The target is a limonene-1,2-epoxide hydrolase domain-containing protein from Actinomycetota.

Target sequence: MSSPVDVVRHFCALMEQRDAEALRPLLAEGAVYQNVGMPAFTGPDAIVENMAAQFAMFPDAYAFEIVNLASDGSVVLTERLDYIQAPDGSKPAIPVMGTFVVDDEGRITRWTDYFDLNLIMKLMQGEDISALVPATA

Starting antibody Fv, with heavy (HC) and light (LC) chains each numbered sequentially: VH: EVQLVQSGAEVKKPGESLKISCKGSGYTFTKSAIGWVRQMPGKGLEWMGLIYPRNGETEYSPSFQGQVTISADKSITTAYLQWSSLKASDTAMYYCARQGPGASGAYDSWGQGTLVTVSS VL: DIVMTQTPLSSPVTLGQPASISCRSSQSLKGFLGDLMLSWLQQRPGQPPRLLIYEASKRLSGVPDRFSGSGAGTDFTLKISRVEAEDVGVYYCMQGLGYPNTFGGGTKVEIK

Here is the predicted structure of the unmutated complex.
């Protein structure tokens, strides 16, 4: 039986494959995915569809690098560097804190990401955000 | 003012090579992608691919992969579209276009076009 | 590949009357930030394409306000409120969400 930590590490590692259907087996039927400040996606169909669109936007790089992780029972907390592609073709990292809840069947029931949406908006406008993000540990 | 200026019309025979150019000005060349679009006589627009001049990375439409080469020389702010062996079916107008930051994937500036005629 | 289906193929319009062009995508064009990655291009006879609308509804600077775009998800519309002689040409929708970027088949607007 995979621990909640093992499930979350596997889920994050799958992002580099950029295959949204590969995520589906790890999502509970009523799973909720939300980037705070934006509307939620409920259920595997909605989540997989949204992730497919994200992978299409970032054709050369999409990755979740776990920097730190802690857990408390079914809850897993991650500090990540999420790599995306900028309009100039560079592949900057966005610092993200993400929380997951994993059920007894090893499926994610809740996935909530916290990040500064303004950083991504600036990046997509062509701004250099390097002075606005923490130095990596 | 953003401008994309393309090289002049070409008349070629099948089997010949060709390299056409697109010179960008009025913006930081390395901060945007440059795409290439084909328009066959009397037809619609076809996306061929693009390049990121910053590092030379390219994306090709599956229909054009292996058929053309897209390249750029950032020292002279110029992108290129190139054939090693032209076919009569390559007769078309070719446009370059800039995919600007903040445009949500739109091509906000277009070159004037380069007419390529390939006939035996 | 994201398929873009554009209708009508031809739109003959009386000068001063409205025109409406439809574009449908095979999947949602909503990007990560919620932005609709759909644009509209105008190609006048003998000229290169010109961007009119980006993000489904945002007019590029210098585009007359008689052009308007709308839509959500997969269904998009370009409207010209009062067609003028200079609006003659072919209009294309384009998706910028994924590679290959793809165009609609075009709609020819002409004065009847």
């Amino acid at each position: 039986m995979s621990s909640p930590v093992d499930v979350v590490r596997h889920f994050c590692a799958l992002m580099e494959q950029r295959d949204a259907e590969a995520l589906r087996p790890l999502l509970a039927e009523g799973a909720v995915y939300q980037n705070v400040g934006m509307p939620a996606f409920t259920g595997p169909d909605a989540i997989v569809e949204n992730m497919a669109a994200q992978f299409a936007m970032f054709p050369d790089a999409y990755a979740f690098e776990i920097v730190n992780l802690a857990s408390d029972g079914s809850v897993v907390l991650t500090e990540r560097l999420d790599y995306i592609q900028a309009p100039d073709g560079s592949k900057p990292a966005i610092p993200v804190m993400g929380t997951f809840v994993v059920d007894d069947e090893g499926r994610i029931t809740r996935w909530t990401d916290y990040f500064d949406l303004n950083l991504i908006m600036k990046l997509m406008q062509g701004e250099d955000i390097s002075a606005l993000v923490p130095a990596t540990a | 003012e953003v401008q994309l200026v393309q090289s002049g019309a070409e008349v070629k025979k099948p089997g010949e090579s060709l390299k056409i150019s697109c010179k960008g000005s009025g913006y930081t060349f390395t901060k945007s992608a440059i795409g290439w679009v084909r328009q066959m006589p009397g037809k619609g627009l076809e996306w061929m691919g693009l390049i990121y001049p910053r590092n030379g990375e390219t994306e090709y439409s599956p229909s054009f992969q292996g058929q053309v080469t897209i390249s750029a020389d950032k020292s002279i702010t110029t992108a290129y579209l190139q054939w090693s062996s032209l076919k009569a079916s390559d007769t078309a107008m070719y446009y370059c276009a800039r995919q600007g930051p903040g445009a949500s994937g739109a091509y906000d500036s277009w070159g004037q076009g380069t007419l390529v005629t390939v006939s035996s | 590949d994201i398929v873009m289906t554009q209708t009508p193929l031809s739109s003959p319009v009386t000068l001063g009357q409205p025109a409406s062009i439809s574009c449908r995508s095979s999947q949602s064009l909503k990007g990560f930030l919620g932005d609709l990655m759909l644009s509209w291009l105008q190609q006048r006879p003998g000229q290169p394409p010109r961007l009119l609308i980006y993000e489904a509804s945002k007019r590029l600077s210098g585009v007359p306000d008689r052009f308007s775009g709308s839509g959500a998800g997969t269904d998009f519309t370009l409207k010209i409120s009062r067609v003028e002689a200079e609006d003659v040409g072919v209009y294309y929708c384009m998706q910028g969400l994924g590679y290959p970027n793809t165009f609609g088949g075009g709609t020819k607007v002409e004065i009847k």

All structures and binding outcomes described here come from computation, not from experimental measurement.

## Candidate 1: HC position 30

HC p.Thr30His changes a CDR-H1 threonine that only grazes target Asp88. The candidate is far inferior to the starting design by the score. The model cannot place it reliably on the target, and the marginal original contact does not explain so large a loss.

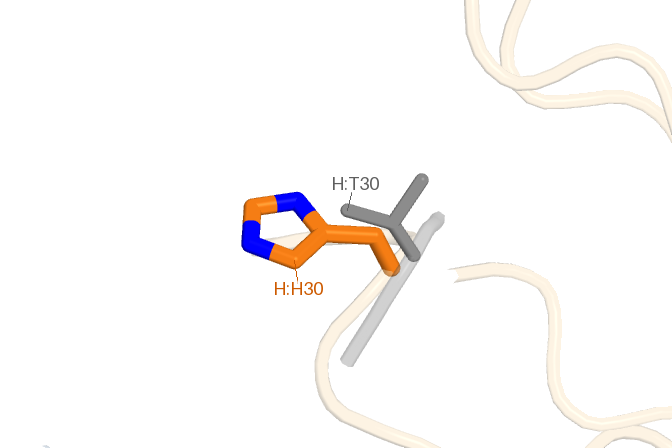
HC p.Thr30His is shown with the old side chain gray and the new one orange; target residues, blue in other close-ups, are too distant to be drawn. In every panel, a dashed line is a polar contact in that particular model; a bond that most other predictions lack is treated as absent in the text.

## Candidate 2: HC position 54

In CDR-H2, HC p.Arg54Lys replaces an arginine lying against target loop residues Asp88 and Ser90. Predicted binding is stronger, and this candidate becomes the running best. The lysine gives up Ser90 but stays against Asp88 and forms a salt bridge with it. Nearby, HC Tyr52 gains contact with target Pro87, and HC Asn55 hydrogen-bonds to the backbone of target Gly89. Since the charge is unchanged, the gain probably reflects a better fit of the smaller amine group.

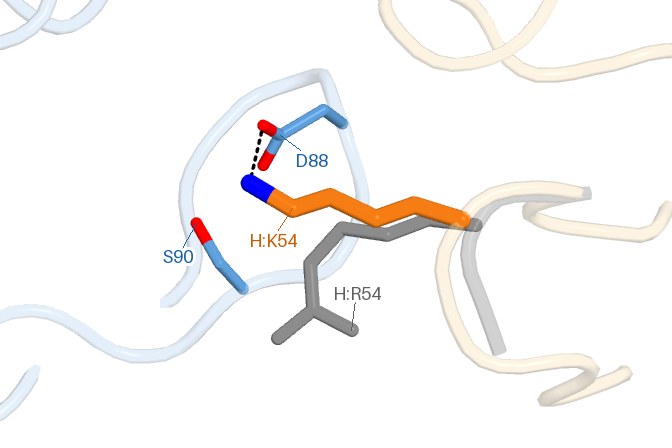
HC p.Arg54Lys is shown with target Asp88 and Ser90.

## Candidate 3: HC position 102

HC p.Gly102Tyr adds an aromatic side chain to a CDR-H3 glycine whose backbone hydrogen-bonds to that of target Met124. The modelled interface deteriorates. The tyrosine rests against target Gln125, but the hydrogen bond disappears, as does the contact between HC Pro101 and target Gly126. A side chain here probably keeps the two backbones apart.

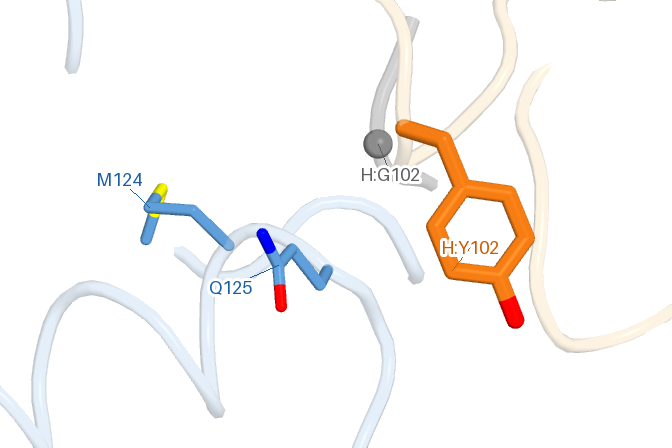
HC p.Gly102Tyr appears beside target Met124 and Gln125.

## Candidate 4: LC position 33

LC p.Leu33Trp enlarges a CDR-L1 leucine nestled among target Leu117, Ile120, Met121 and Met124. Predicted binding is much weaker, and no dependable bound arrangement emerges. This hydrophobic helical surface seems to accommodate leucine but not the broad, rigid indole ring.

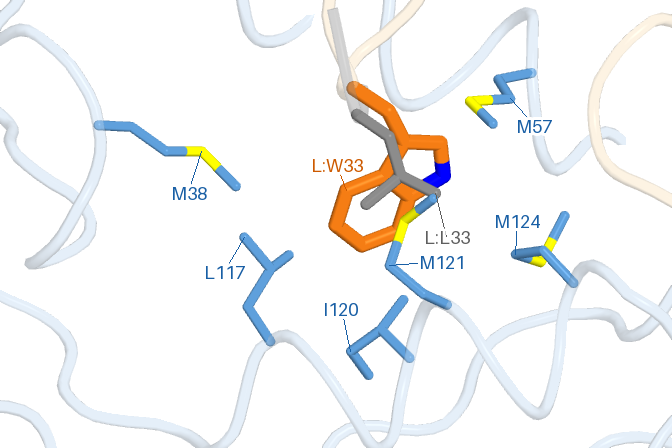
LC p.Leu33Trp is shown with target residues including Leu117, Ile120, Met121 and Met124.

## Candidate 5: LC positions 31 and 98

LC p.Gly31Asn/p.Gly98Ala changes two glycines, the first in CDR-L1 brushing target Met57 and the second in CDR-L3 brushing target Ala56. The modelled interaction gets much weaker. LC Asn31 presses against Met57, while LC Ala98 remains in marginal contact with Ala56. LC Phe32 loses target Met57, and HC Pro101 loses target Gln125 and Gly126. The asparagine may displace its aromatic neighbour, but this pair alone cannot assign the loss to either replacement.

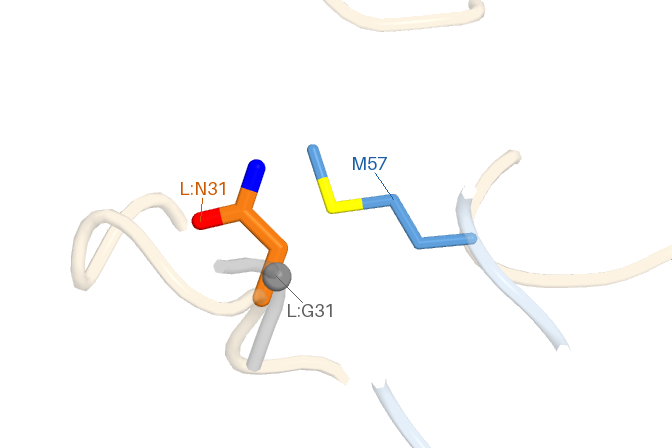
LC p.Gly31Asn is drawn beside target Met57.

## Candidate 6: LC position 31

LC p.Gly31Ser puts a small polar side chain on the same CDR-L1 glycine at the edge of target Met57. By the score, the candidate is inferior to the running best. Serine touches Met57 just as lightly, so the contacts do not explain the result. The loop may need a backbone conformation that glycine adopts more easily than serine or asparagine.

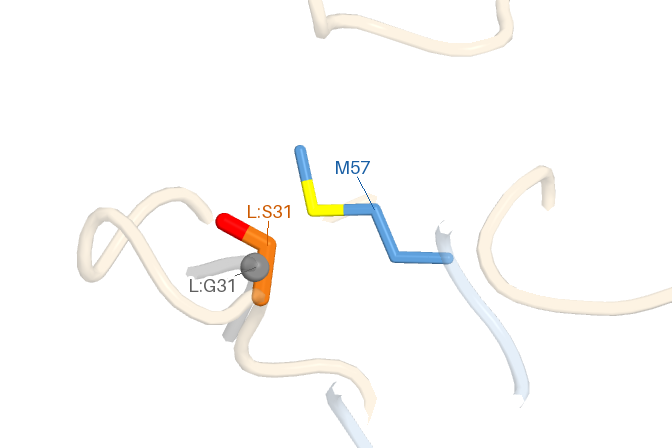
LC p.Gly31Ser is shown with target Met57.

## Candidate 7: LC positions 37 and 97

LC p.Met37Ile/p.Leu97Phe alters a CDR-L1 methionine and a CDR-L3 leucine that both lean on target Met57. Predicted binding is essentially unchanged, and the pair is not carried forward. LC Phe97 reaches target Ala53, but LC Ile37 has no consistent partner, and neither retains Met57. A gain at one position may offset a loss at the other.

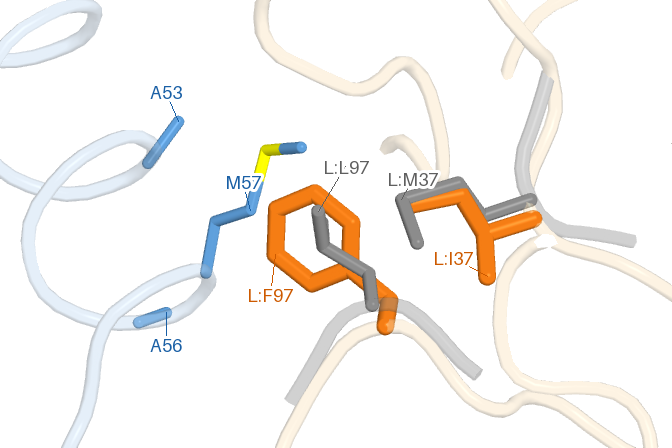
LC p.Met37Ile/p.Leu97Phe appears with target Ala53, Ala56 and Met57.

## Candidate 8: LC position 97

LC p.Leu97Phe alone replaces the leucine contacting target Met57, leaving LC Met37 in place. The modelled interface improves, giving a new running best. The phenyl ring spans target Ala53 and Met57, about one helical turn apart, and probably buries more nonpolar surface. Comparison with the previous candidate suggests that isoleucine at LC position 37 cancels this benefit.

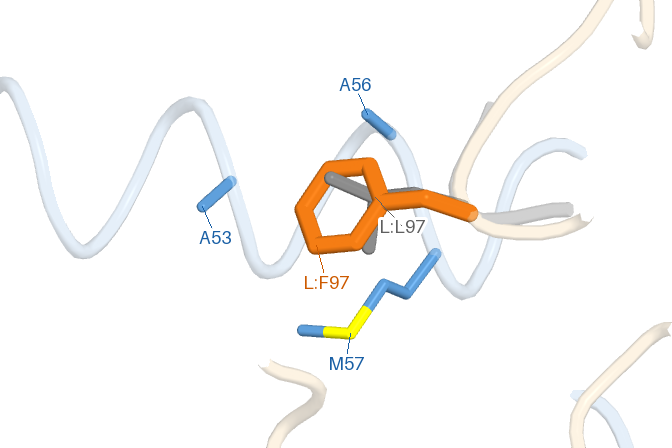
LC p.Leu97Phe is shown with target Ala53, Ala56 and Met57.

## Candidate 9: HC position 103 and LC position 98

HC p.Ala103Leu/LC p.Gly98Ala changes a CDR-H3 alanine with no persistent target contact and the CDR-L3 glycine that skims target Ala56. The candidate is superior by the score, and both replacements join the running best. HC Leu103 still lacks a stable partner and LC Ala98 still only skims Ala56, so the contacts leave the gain unexplained, and neither replacement can be credited alone. The tolerance of LC Ala98 here does make LC Asn31 the likelier cause of the loss in candidate 5.

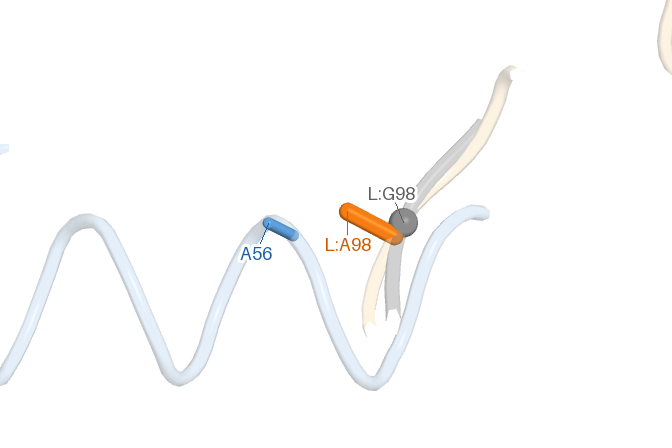
LC p.Gly98Ala is drawn beside target Ala56.

## Candidate 10: HC position 102

HC p.Gly102Tyr, now next to HC Leu103, replaces the glycine that shares a backbone hydrogen bond with target Met124. The modelled interface deteriorates sharply. The tyrosine contacts target Met124, Gln125 and Gly126 and hydrogen-bonds to the Gln125 backbone. However, the original bond is gone, and HC Pro101 loses both Gln125 and Gly126. The added contacts apparently cannot make up for the close approach that glycine allows.

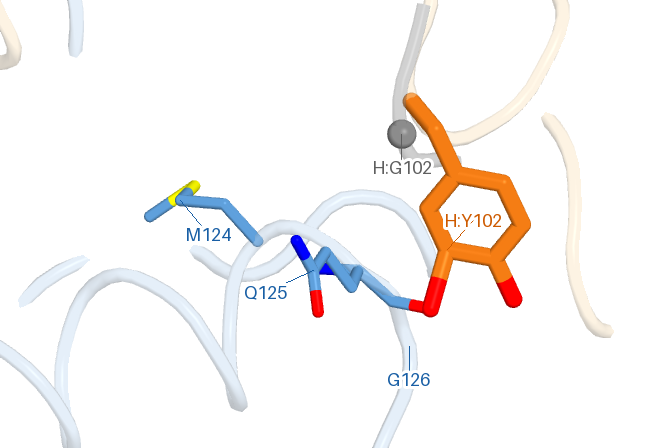
HC p.Gly102Tyr is shown with target Met124, Gln125 and Gly126.

## Candidate 11: HC position 52

HC p.Tyr52Ile replaces a CDR-H2 tyrosine that hydrogen-bonds to target Gln85 and lies along Gln85, Pro87, Asp88 and Gly89. Predicted binding is far weaker, and the antibody's placement becomes uncertain. Isoleucine has neither the hydroxyl nor the flat ring, which together probably anchor this target loop.

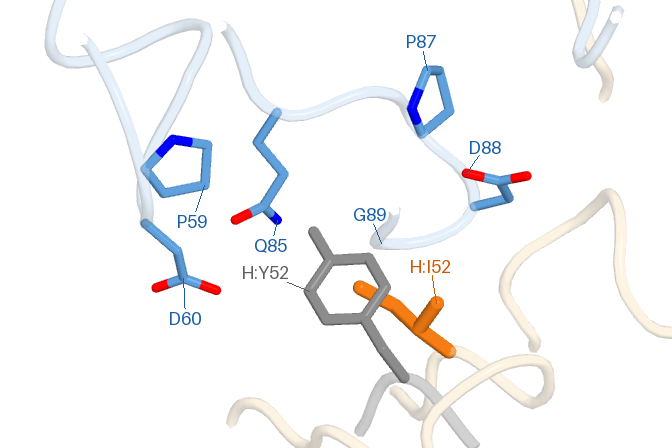
HC p.Tyr52Ile appears with target residues including Gln85, Pro87, Asp88 and Gly89.

## Candidate 12: LC position 32

LC p.Phe32Arg changes a CDR-L1 phenylalanine surrounded by target Met38, Gln54, Met57, Phe58, Phe115 and Ile120. The result is greatly inferior by the score. No trustworthy pose is available to show new contacts, but a charged guanidinium group is likely costly to bury in this largely nonpolar pocket.

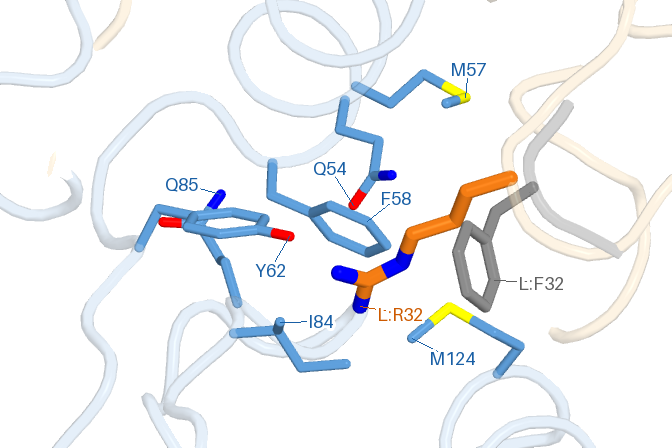
LC p.Phe32Arg is overlaid on the earlier design's pose, with target residues including Gln54, Met57 and Phe58.

## Candidate 13: HC position 52

HC p.Tyr52Leu substitutes leucine for the tyrosine that bonds to target Gln85 and covers Pro87, Asp88 and Gly89. The modelled interaction gets far weaker. Leucine keeps only Gly89, and HC Pro101 loses target Pro87 and Gly126. Together with the isoleucine result, this suggests that hydrophobicity alone cannot match tyrosine's reach and hydrogen bonding.

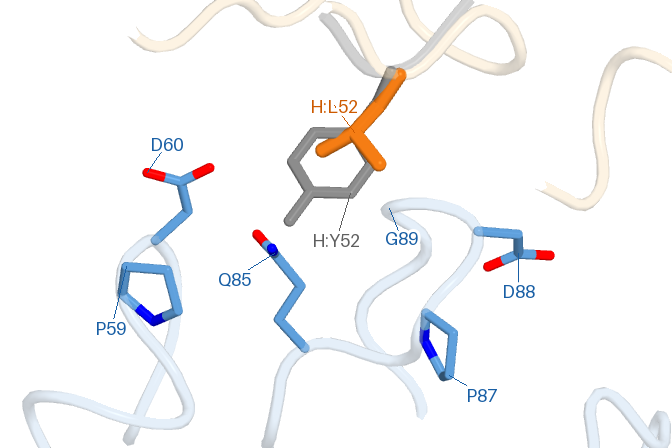
HC p.Tyr52Leu is shown with target residues including Gln85, Pro87, Asp88 and Gly89.

## Candidate 14: HC position 102

HC p.Gly102Thr places a small, branched side chain on the glycine bonded to the target Met124 backbone. Predicted binding is much weaker than for the running best. Threonine touches target Gln125 but lacks the backbone bond. HC Pro101 loses target Gln125 and Gly126, although HC Glu59 gains target Pro59. Because threonine and tyrosine both disrupt the bond, the position probably depends on glycine's minimal size or backbone freedom.

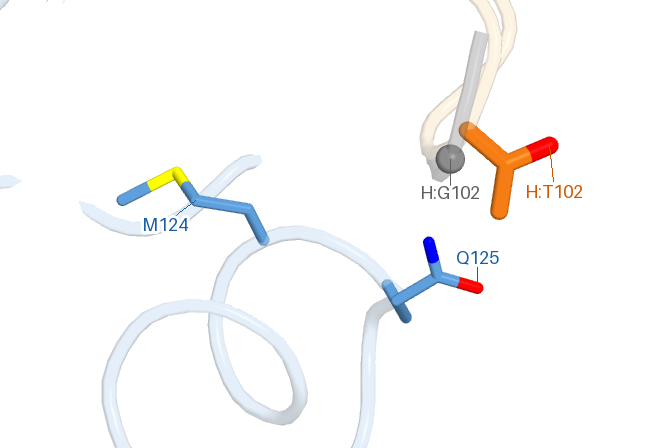
HC p.Gly102Thr is drawn with target Met124 and Gln125.

## Candidate 15: HC position 101

HC p.Pro101Asn replaces the CDR-H3 proline that sits against target Pro87, Gln125 and Gly126. The candidate is about level by the score, so the running best keeps proline. Asparagine retains Gln125 and Gly126 but not Pro87, suggesting that neither the proline ring nor that contact is essential.

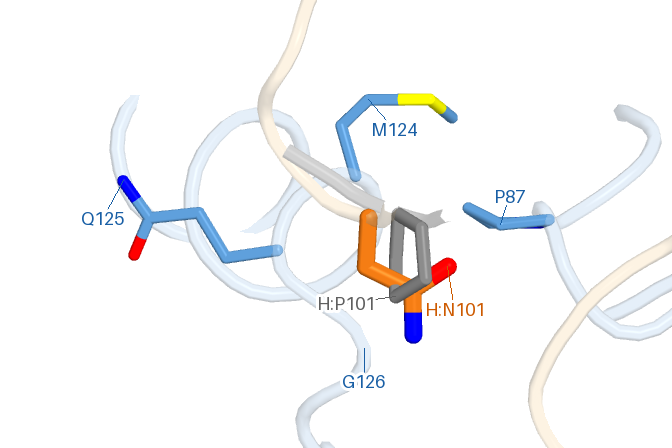
HC p.Pro101Asn appears with target Pro87, Met124, Gln125 and Gly126.

## Candidate 16: LC position 32

LC p.Phe32Tyr adds a hydroxyl to the ring enclosed by target Met38, Gln54, Met57, Phe58, Phe115 and Ile120. The modelled interface deteriorates severely. Tyrosine keeps only Gln54 and Met57, and neighbouring LC Leu33 loses target Leu117. The hydroxyl probably prevents the ring from seating fully, consistent with a pocket that disfavours the added length and polarity of both tyrosine and arginine.

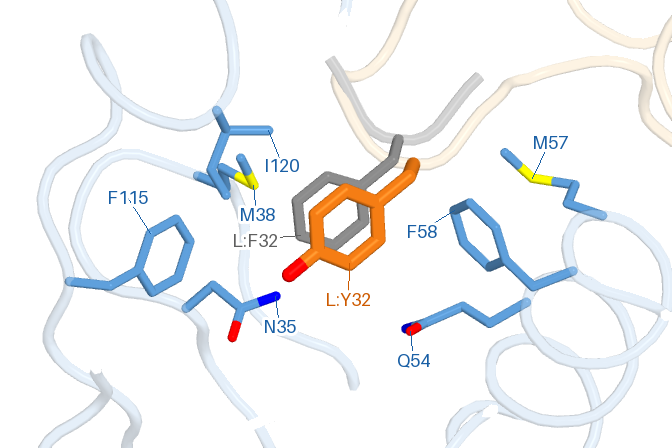
LC p.Phe32Tyr is shown with target Asn35, Met38, Gln54, Met57, Phe58, Phe115 and Ile120.

## Final design and target preferences

Candidate 9 is the best overall, with far stronger predicted binding than the start and a confidently modelled interface. It carries HC p.Arg54Lys/p.Ala103Leu and LC p.Leu97Phe/p.Gly98Ala.

Final sequence: VH: EVQLVQSGAEVKKPGESLKISCKGSGYTFTKSAIGWVRQMPGKGLEWMGLIYPKNGETEYSPSFQGQVTISADKSITTAYLQWSSLKASDTAMYYCARQGPGLSGAYDSWGQGTLVTVSS VL: DIVMTQTPLSSPVTLGQPASISCRSSQSLKGFLGDLMLSWLQQRPGQPPRLLIYEASKRLSGVPDRFSGSGAGTDFTLKISRVEAEDVGVYYCMQGFAYPNTFGGGTKVEIK

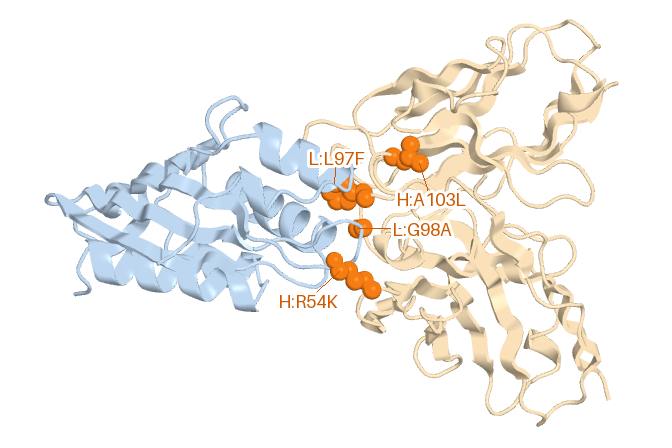
The final complex is shown with the target pale blue, the binder pale orange and the side chains that differ from the start as orange spheres.

On the light chain, the predictions favour nonpolar side chains matched closely to the target's shape. LC Phe32 fills the pocket lined by target Met38, Phe58, Phe115 and Ile120, while LC Leu33 fits the helical face from target Leu117 to Met124. LC Phe97 covers target Ala53 and Met57, preferably with LC Met37 retained.

On the heavy chain, they favour precise polar contacts. HC Tyr52 supplies a ring and a hydrogen bond to the target loop around Gln85, HC Lys54 pairs with target Asp88, and HC Gly102 bonds to the backbone of target Met124. HC position 101 accepts proline or asparagine. HC Leu103 and LC Ala98 are favoured as a pair, for reasons that remain unclear.

The predictions argue against polar or charged groups at LC position 32, tryptophan at LC position 33, aliphatic residues at HC position 52 and histidine at HC position 30. They also favour keeping glycine at HC position 102 and LC position 31, even where a side chain would add contacts of its own.